# Fitting a minibinder to a bacterial carbonic anhydrase

A lone tyrosine, set in a loop near two prolines, is the only aromatic residue at this site on a carbonic anhydrase from Alphaproteobacteria. The rest of the site is mostly helical, and a 64-residue minibinder faces it with four strands.

Target sequence: MDLIDGYRRFRRGYYQSNKGHFERLATQGQRPRAMIIGCSDARVDPAFTFDTEPGDVFMVRNVANIVPPYMPDGDYHGTSAALEFAVRFLEVPHIVVLGHAQCGGIAALLRQGGSGVATDFIEPWMSIVSTARETALAIAHECGHAPDAPETHRLCEQEGIRASLANLLTFPWIAQRVEAGQLQIHGWYFDIPSGTLSVLGADSRFAAVPAEDDAAPAPPSP

Starting binder: DDEDNIKQIYIIKKDKDDEYVVLKFDGKIDDKVKKEIDKVEKDGFIVLNFKDGRIKLERIRRKR

Predicted starting complex, target first:
Amino acid sequence: MDLIDGYRRFRRGYYQSNKGHFERLATQGQRPRAMIIGCSDARVDPAFTFDTEPGDVFMVRNVANIVPPYMPDGDYHGTSAALEFAVRFLEVPHIVVLGHAQCGGIAALLRQGGSGVATDFIEPWMSIVSTARETALAIAHECGHAPDAPETHRLCEQEGIRASLANLLTFPWIAQRVEAGQLQIHGWYFDIPSGTLSVLGADSRFAAVPAEDDAAPAPPSP
Amino acid sequence: DDEDNIKQIYIIKKDKDDEYVVLKFDGKIDDKVKKEIDKVEKDGFIVLNFKDGRIKLERIRRKR
Repeated sequence: MDLIDGYRRFRRGYYQSNKGHFERLATQGQRPRAMIIGCSDARVDPAFTFDTEPGDVFMVRNVANIVPPYMPDGDYHGTSAALEFAVRFLEVPHIVVLGHAQCGGIAALLRQGGSGVATDFIEPWMSIVSTARETALAIAHECGHAPDAPETHRLCEQEGIRASLANLLTFPWIAQRVEAGQLQIHGWYFDIPSGTLSVLGADSRFAAVPAEDDAAPAPPSP
Repeated sequence: DDEDNIKQIYIIKKDKDDEYVVLKFDGKIDDKVKKEIDKVEKDGFIVLNFKDGRIKLERIRRKR
């Protein structure tokens, strides 16, 4: 793979075919319809998964799609800074926490150290969602699943999304806008093996989005 | 009721310097939590994280 050749193909093709769009973005700026907080995992690319164009979404990717709690302590908070920009300045109407199956960070969290190698940043970062681990293990145990079973990983990945949604609400300018109905937050889960998207419903359960729209009547013939 | 199912409580409130702080409590709404709610003089919120996965946001209303 040669990334520069990829850029050249982009420059010759998509950029030229969409030059007016890029000119509008350059002169008018971005007006994204949503912010997505996704994982750095290379198998899940929101632009491909959701068929978006440049300017459509404001994107953050980190290990395990985590939102940390509000902590304006002067330390470096990349995800928190992106949230502030999207919410206070771009005024996005939606924030999506996008989790996924077979998440390496969640696997490390479930093993309490993963590969057995001490980490400078991964373990402290994953500890933000340590309650997701405890909840997932408790549910898995009641359901008869081993701590390392695929079902246990799915539970923890989904609990991680819920933990991040709760953490979003600790940001005052997010809480204010959500309470006022100006901003909605969403939890989405992408299953890499099946290509299926699930969304967190009002009942606090993930439900799969059908791959096809429900059958509508055939379009009328002339 | 729902109070038996609370796992975590966050209180988001302004301090005397008009800066937001977040307080975290585990478990149910007890006397400590009620005391912190009573101290809220301006804008404030409670985030309730339930054992069954529900998340609830409530504004702390100032008494008129």

All structures and outcomes here come from computation, and none has been measured in the laboratory. Each variant makes substitutions in the binder and is compared with the working design, meaning the best so far, which at first is the starting binder.

## Variant 1

What does Glu19Arg/Phe45Ile, on strands 2 and 3, do to predicted binding?

Result: It is predicted to impair binding severely, leaving no reliable placement for the binder. Glu19 has no lasting target contact, whereas Phe45 lies against the target's Ala175, Gln176 and Glu179. Losing the ring is the likelier cause, though the charge reversal may contribute.

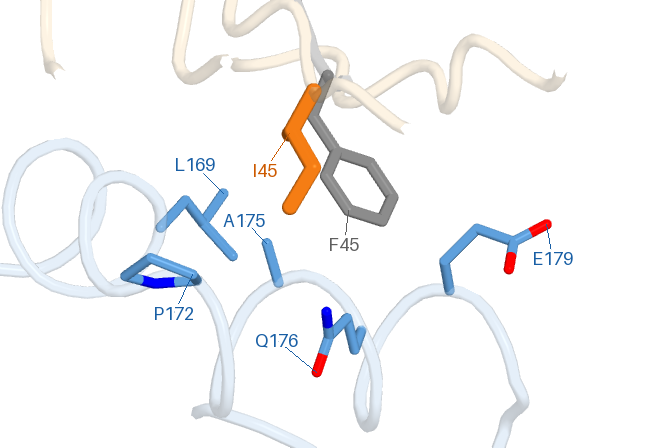
Phe45Ile overlaid on the earlier pose near target Ala175, Gln176 and Glu179, with the old side chain gray, the new one orange and target residues blue. Dashes in these pictures mark polar contacts in a single prediction; the description keeps to bonds found in a majority of the models.

## Variant 2

How does Lys7Glu/Ile12Val/Leu57Met, on strands 1 and 4, fare?

Result: It scores far below the working design, and its position on the target is uncertain. Lys7 normally hydrogen-bonds to target Thr135, Ile12 meets target Thr170 and Pro172, and Leu57 nestles among target Leu169, Ala175, Val178 and Glu179. With all three altered, none can be singled out.

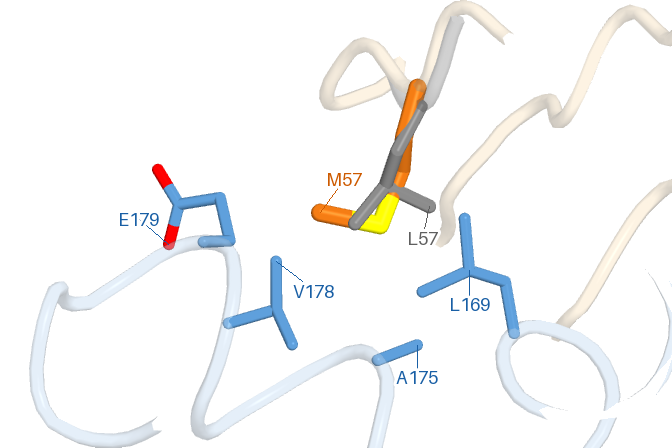
Leu57Met beside target Leu169, Ala175, Val178 and Glu179.

## Variant 3

What follows from Ile12Val/Asn49Leu, on strands 1 and 3?

Result: Predicted binding is stronger, and this becomes the working design. The shorter Val12 keeps target Thr170 but lets go of Pro172. Where Asn49 only grazes target Ala166, Leu49 rests against both it and Ala163. A nonpolar side chain plausibly suits these alanines better than an amide, although either substitution could supply the gain.

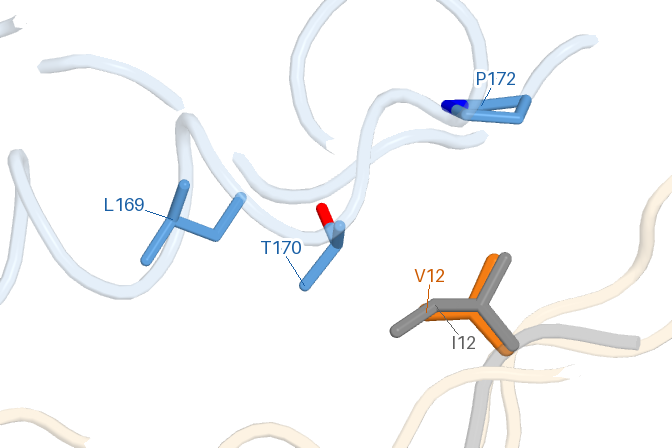
Ile12Val beside target Leu169, Thr170 and Pro172.

## Variant 4

Does Lys7Ile/Ile46Val, on strands 1 and 3, alter the prediction?

Result: The pair is predicted to improve binding and is carried forward. Ile7 only brushes target Thr131 and Thr135, giving up the lysine's hydrogen bond to Thr135 and its salt bridge to target Glu159. Position 46 makes no lasting contact either way. Binder Lys51 gains a salt bridge to target Glu142, but the contacts do not clearly explain the improvement.

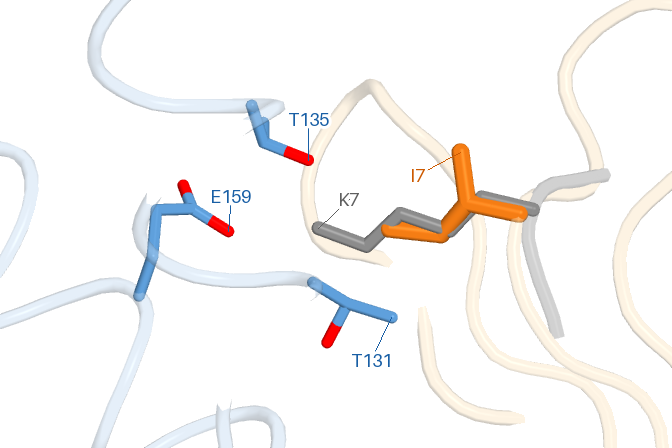
Lys7Ile near target Thr131, Thr135 and Glu159.

## Variant 5

What is expected of Asp1Ser/Ile9Val/Tyr10Phe, at the amino terminus and on strand 1?

Result: There is a predicted gain, and all three join the working design. Positions 1 and 9 have no steady target partner. Phe10 loses the tyrosine's hydrogen bond to target Asn167 but stays against Pro69 and Thr170, while binder Gln8 picks up target Thr131. The ring appears to matter more than its hydroxyl.

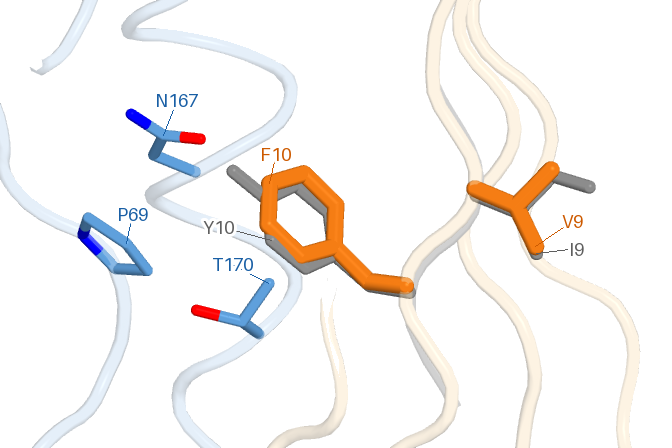
Tyr10Phe and Ile9Val with target Pro69, Asn167 and Thr170.

## Variant 6

How does Val22Asn/Gly53Leu, on strands 2 and 4, compare?

Result: It is predicted to bind far worse, with no dependable complex. Val22 sits against target Tyr70 and Thr170, where an amide may shed water without finding a partner. Gly53 skims target Arg162 and Ser204, and leucine could crowd them or strain the binder's backbone.

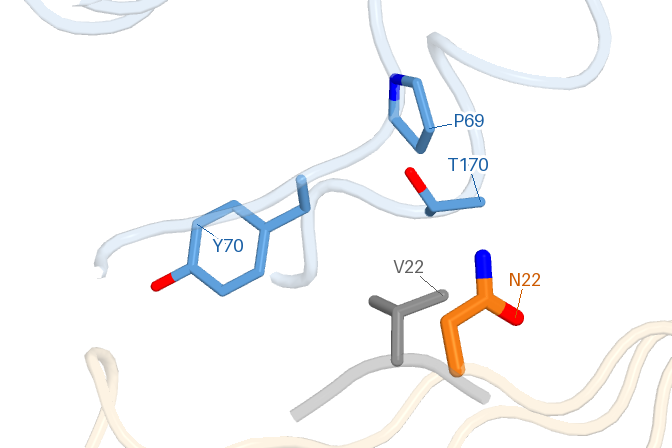
Val22Asn overlaid on the earlier pose near target Pro69, Tyr70 and Thr170.

## Variant 7

What happens with Val12Ile/Ile55Val, on strands 1 and 4?

Result: Predicted binding is weaker, so the working design stands. Ile12 touches target Thr170 just as valine does. Val55 keeps target Ala166 but no longer reaches Arg162 or Leu165, which suggests that the shortening at position 55 is the costly part.

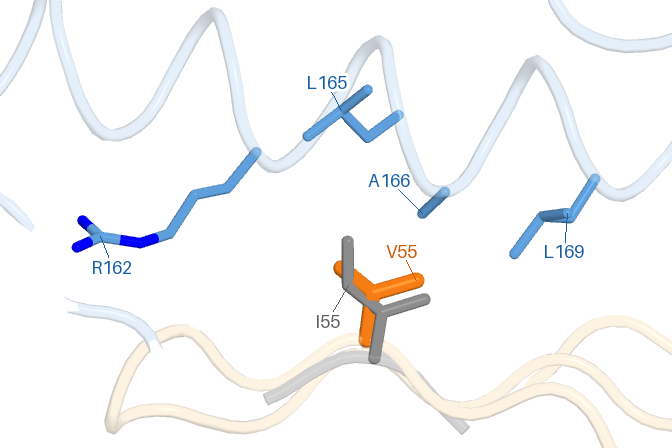
Ile55Val beside target Arg162, Leu165, Ala166 and Leu169.

## Variant 8

Where does Ile7Thr/Asp52Ile, on strand 1 and in a loop, leave the binder?

Result: The predicted loss is large, and the binder cannot be placed reliably. Ile7 only brushes target Thr131 and Thr135, as Asp52 does target Ser204, so contacts explain little. Aspartate often suits tight turns, and a branched isoleucine might distort this loop.

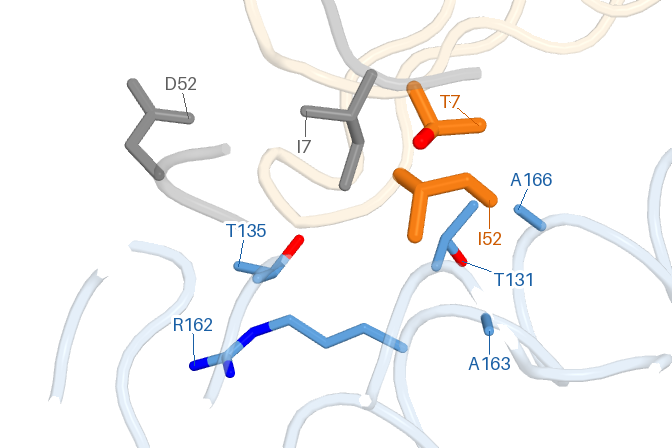
Asp52Ile and Ile7Thr overlaid on the earlier pose with target Thr131, Thr135 and Arg162.

## Variant 9

What is the effect of Val22Tyr/Phe45Met, on strands 2 and 3?

Result: The variant scores far below the working design and finds no clear docking position. Tyrosine may be too bulky for Val22's place against target Tyr70 and Thr170. Methionine also puts a flexible chain where the flat Phe45 ring now covers target Thr170, Pro172 and Ala175.

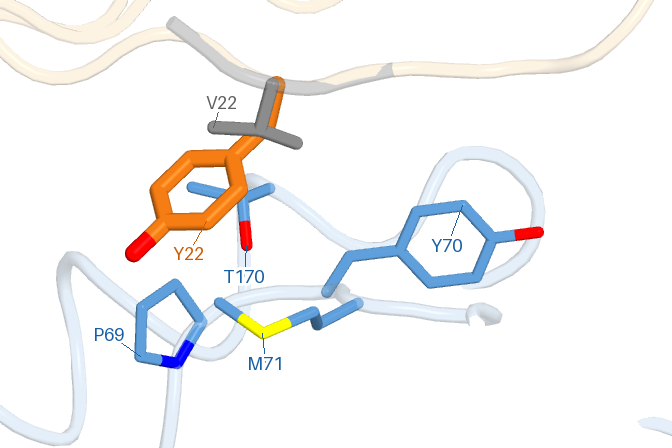
Val22Tyr overlaid on the earlier pose near target Pro69, Tyr70, Met71 and Thr170.

## Variant 10

How does the binder respond to Val22Asn/Leu57Ile, on strands 2 and 4?

Result: Predicted binding is much weaker, with the bound arrangement unresolved. Asn22 again accompanies a steep drop, consistent with a nonpolar preference beside target Tyr70. Isoleucine, branching closer to the backbone, may also upset Leu57's fit against target Leu169, Ala175 and Glu179.

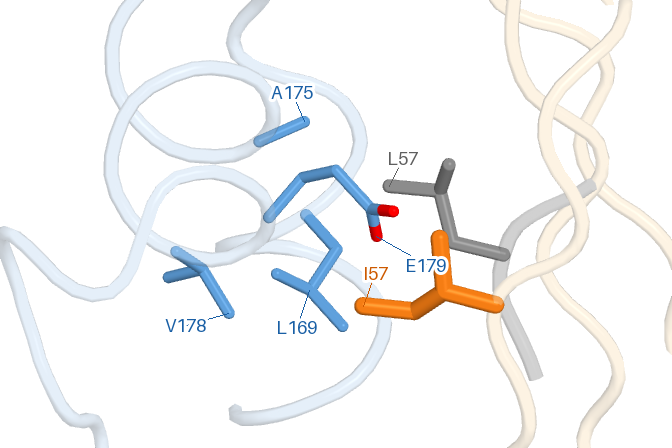
Leu57Ile beside target Leu169, Ala175, Val178 and Glu179.

## Variant 11

What comes of Tyr20Val/Lys51Glu, on strand 2 and in a loop?

Result: A large predicted loss follows, and no trustworthy complex emerges. Valine probably cannot span target Tyr70 and Pro172 as Tyr20 does. Meanwhile, Lys51's salt bridge to target Glu142 would give way to a meeting of like charges.

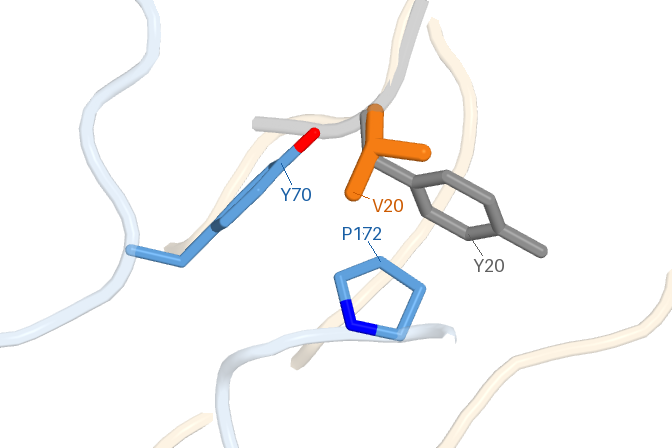
Tyr20Val beside target Tyr70 and Pro172.

## Variant 12

How does Phe45Tyr/Arg59Trp, on strands 3 and 4, score?

Result: Predicted binding is about unchanged, and neither substitution is kept. Tyr45 stays on target Pro172 and Ala175 and hydrogen-bonds to the backbone of target Leu169 and Thr170. Trp59 trades the salt bridge to target Glu179 for a hydrogen bond, and leans on that residue and Gln176. The new interactions seem roughly to balance the old.

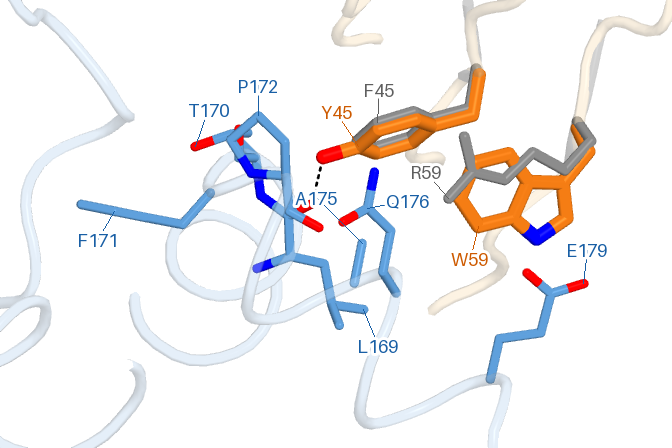
Phe45Tyr and Arg59Trp with target Leu169, Thr170, Pro172, Ala175, Gln176 and Glu179.

## Variant 13

What does Phe45Leu/Leu49Phe, an exchange within strand 3, produce?

Result: It is predicted to impair binding greatly, leaving the binder's orientation in doubt. Leucine offers less flat surface to target Thr170, Pro172 and Ala175, while phenylalanine may overfill Leu49's space beside target Ala163.

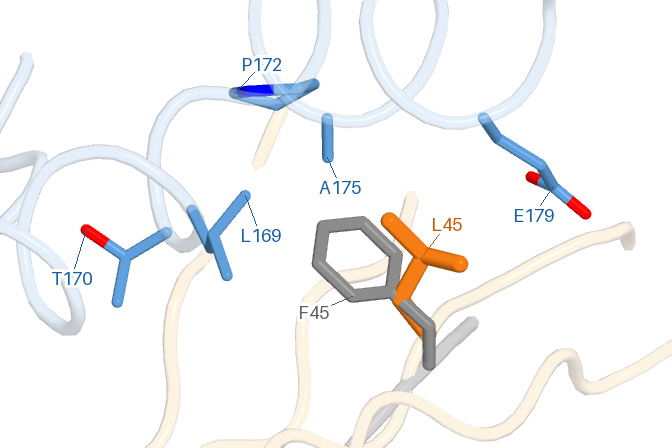
Phe45Leu near target Thr170, Pro172 and Ala175.

## Variant 14

What is the outcome of Leu49Met/Ile55Ala, on strands 3 and 4?

Result: This variant is predicted to bind much worse and has no settled placement. Alanine would leave much of Ile55's space against target Arg162, Leu165 and Ala166 empty, extending the trend of variant 7. A more flexible Met49 beside target Ala163 could add to the cost.

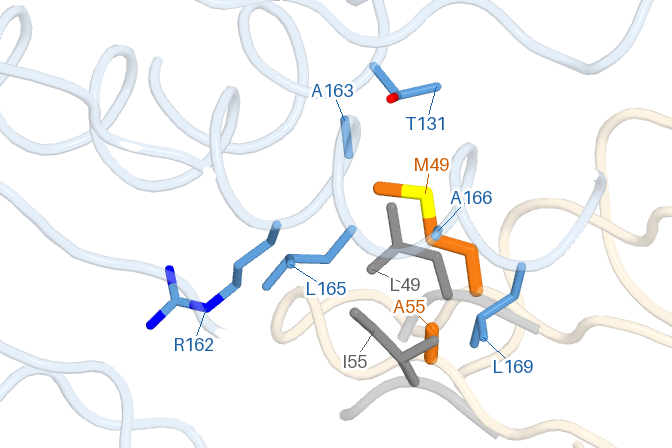
Leu49Met and Ile55Ala with target Arg162, Ala163, Leu165 and Ala166.

## Variant 15

How does Phe10His/Phe45Leu, on strands 1 and 3, perform?

Result: It scores far lower, without a credible bound structure. Both phenylalanines touch target Thr170, with Phe10 also on target Pro69 and Phe45 on target Pro172. Prolines stack well against aromatic rings, and a smaller, polar histidine and a ringless leucine probably cover this patch less well.

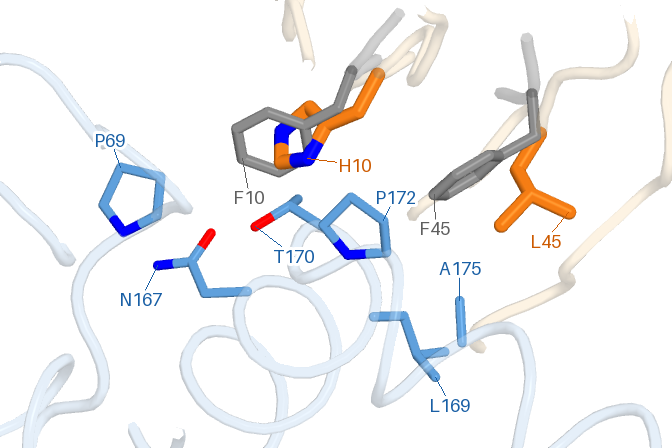
Phe45Leu and Phe10His with target Pro69, Thr170, Pro172 and Ala175.

## Variant 16

What is predicted for Tyr20Ala/Val22Tyr/Leu49Thr, on strands 2 and 3?

Result: Binding is predicted to be far weaker, and the complex is poorly defined. Moving the tyrosine from position 20 to 22 likely uncovers target Pro172 while crowding Tyr70. Threonine also shortens the side chain facing target Ala163, and the three effects cannot be separated.

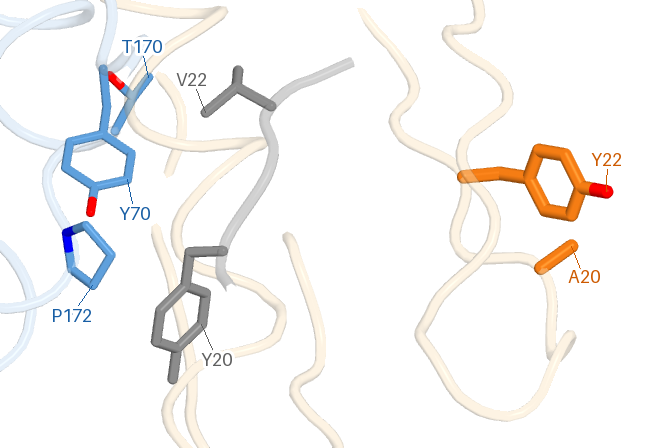
Val22Tyr and Tyr20Ala overlaid on the earlier pose with target Tyr70, Thr170 and Pro172.

## Variant 17

How does Phe10Tyr/Leu49Ile, on strands 1 and 3, turn out?

Result: It brings a large predicted loss. Tyr10 regains the hydrogen bond to target Asn167 but leaves Pro69, and Ile49 shifts from target Ala163 to Ala166. Binder Val47 loses target Ala166, and binder Phe45 slides from target Pro172 toward Gln176 and Glu179. Earlier working designs accommodate Tyr10, so Ile49 or the combination may be reseating the sheet.

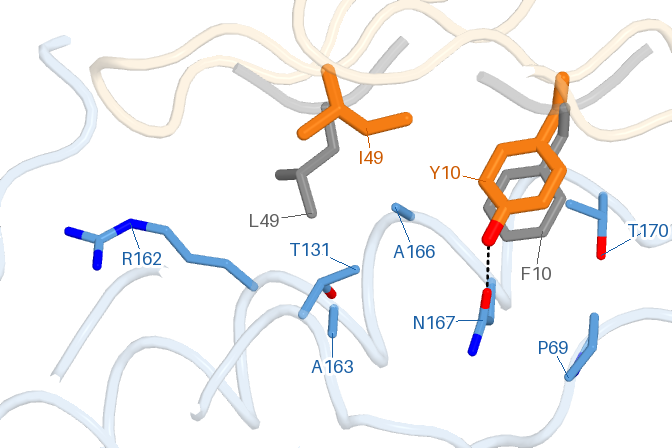
Phe10Tyr and Leu49Ile with target Pro69, Ala163, Ala166, Asn167 and Thr170.

## Variant 18

What does Leu49Ile/Ile55Asp, on strands 3 and 4, yield?

Result: It scores far below the working design, with no reliable docking. Aspartate would bring a charge against the nonpolar target Leu165 and Ala166, a cost that nearby Arg162 may not repay. Ile49, shared with variant 17, could also contribute.

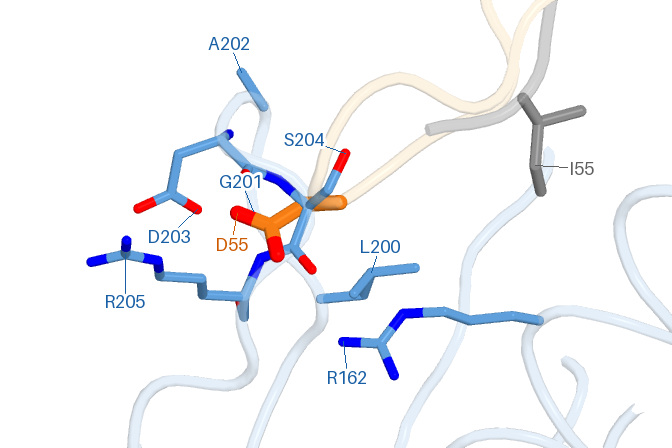
Ile55Asp overlaid on the earlier pose with target Arg162, Asp203, Ser204 and Arg205.

## The final design and its lessons

The overall best is variant 5, which carries Asp1Ser/Lys7Ile/Ile9Val/Tyr10Phe/Ile12Val/Ile46Val/Asn49Leu. It is predicted to bind far better than the starting binder, and its interface is modelled with confidence.

Final sequence: SDEDNIIQVFIVKKDKDDEYVVLKFDGKIDDKVKKEIDKVEKDGFVVLLFKDGRIKLERIRRKR

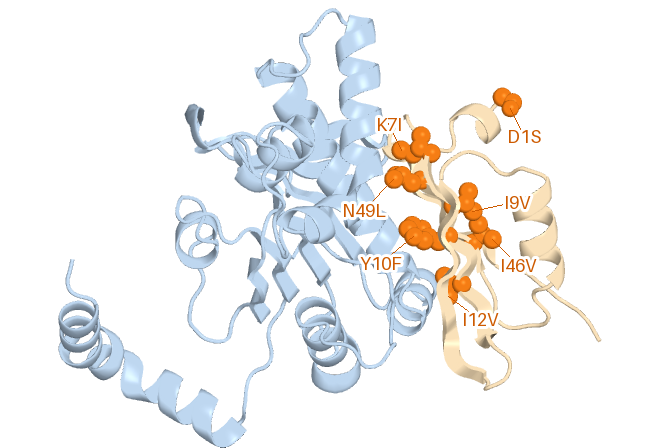
The final complex, with the target pale blue, the binder pale orange and side chains that differ from the start as orange spheres.

The predictions favor a closely fitted, mostly nonpolar sheet, though every preference is inferred from substitutions made together. Around the target's Pro69, Tyr70, Thr170 and Pro172, they favor aromatic rings at binder positions 10, 20 and 45 and compact valines at 12 and 22. Phenylalanine is the best-supported choice at 10, while 45 appears to accept tyrosine too.

Along the target's helical surface from Arg162 to Ala175, the favored binder residues are the aliphatic Val47, Leu49, Ile55 and Leu57. At the edges, binder Lys51 and Arg59 pair with target Glu142 and Glu179, although tryptophan seems tolerable at 59.

The predictions argue against removing the rings at 20 and 45, placing polar or bulky residues at 22, shortening or charging 55, reshaping the leucines at 49 and 57, and disturbing the loop at 51 and 52. Added hydrogen bonds bring no evident predicted benefit here, so nonpolar fit comes first.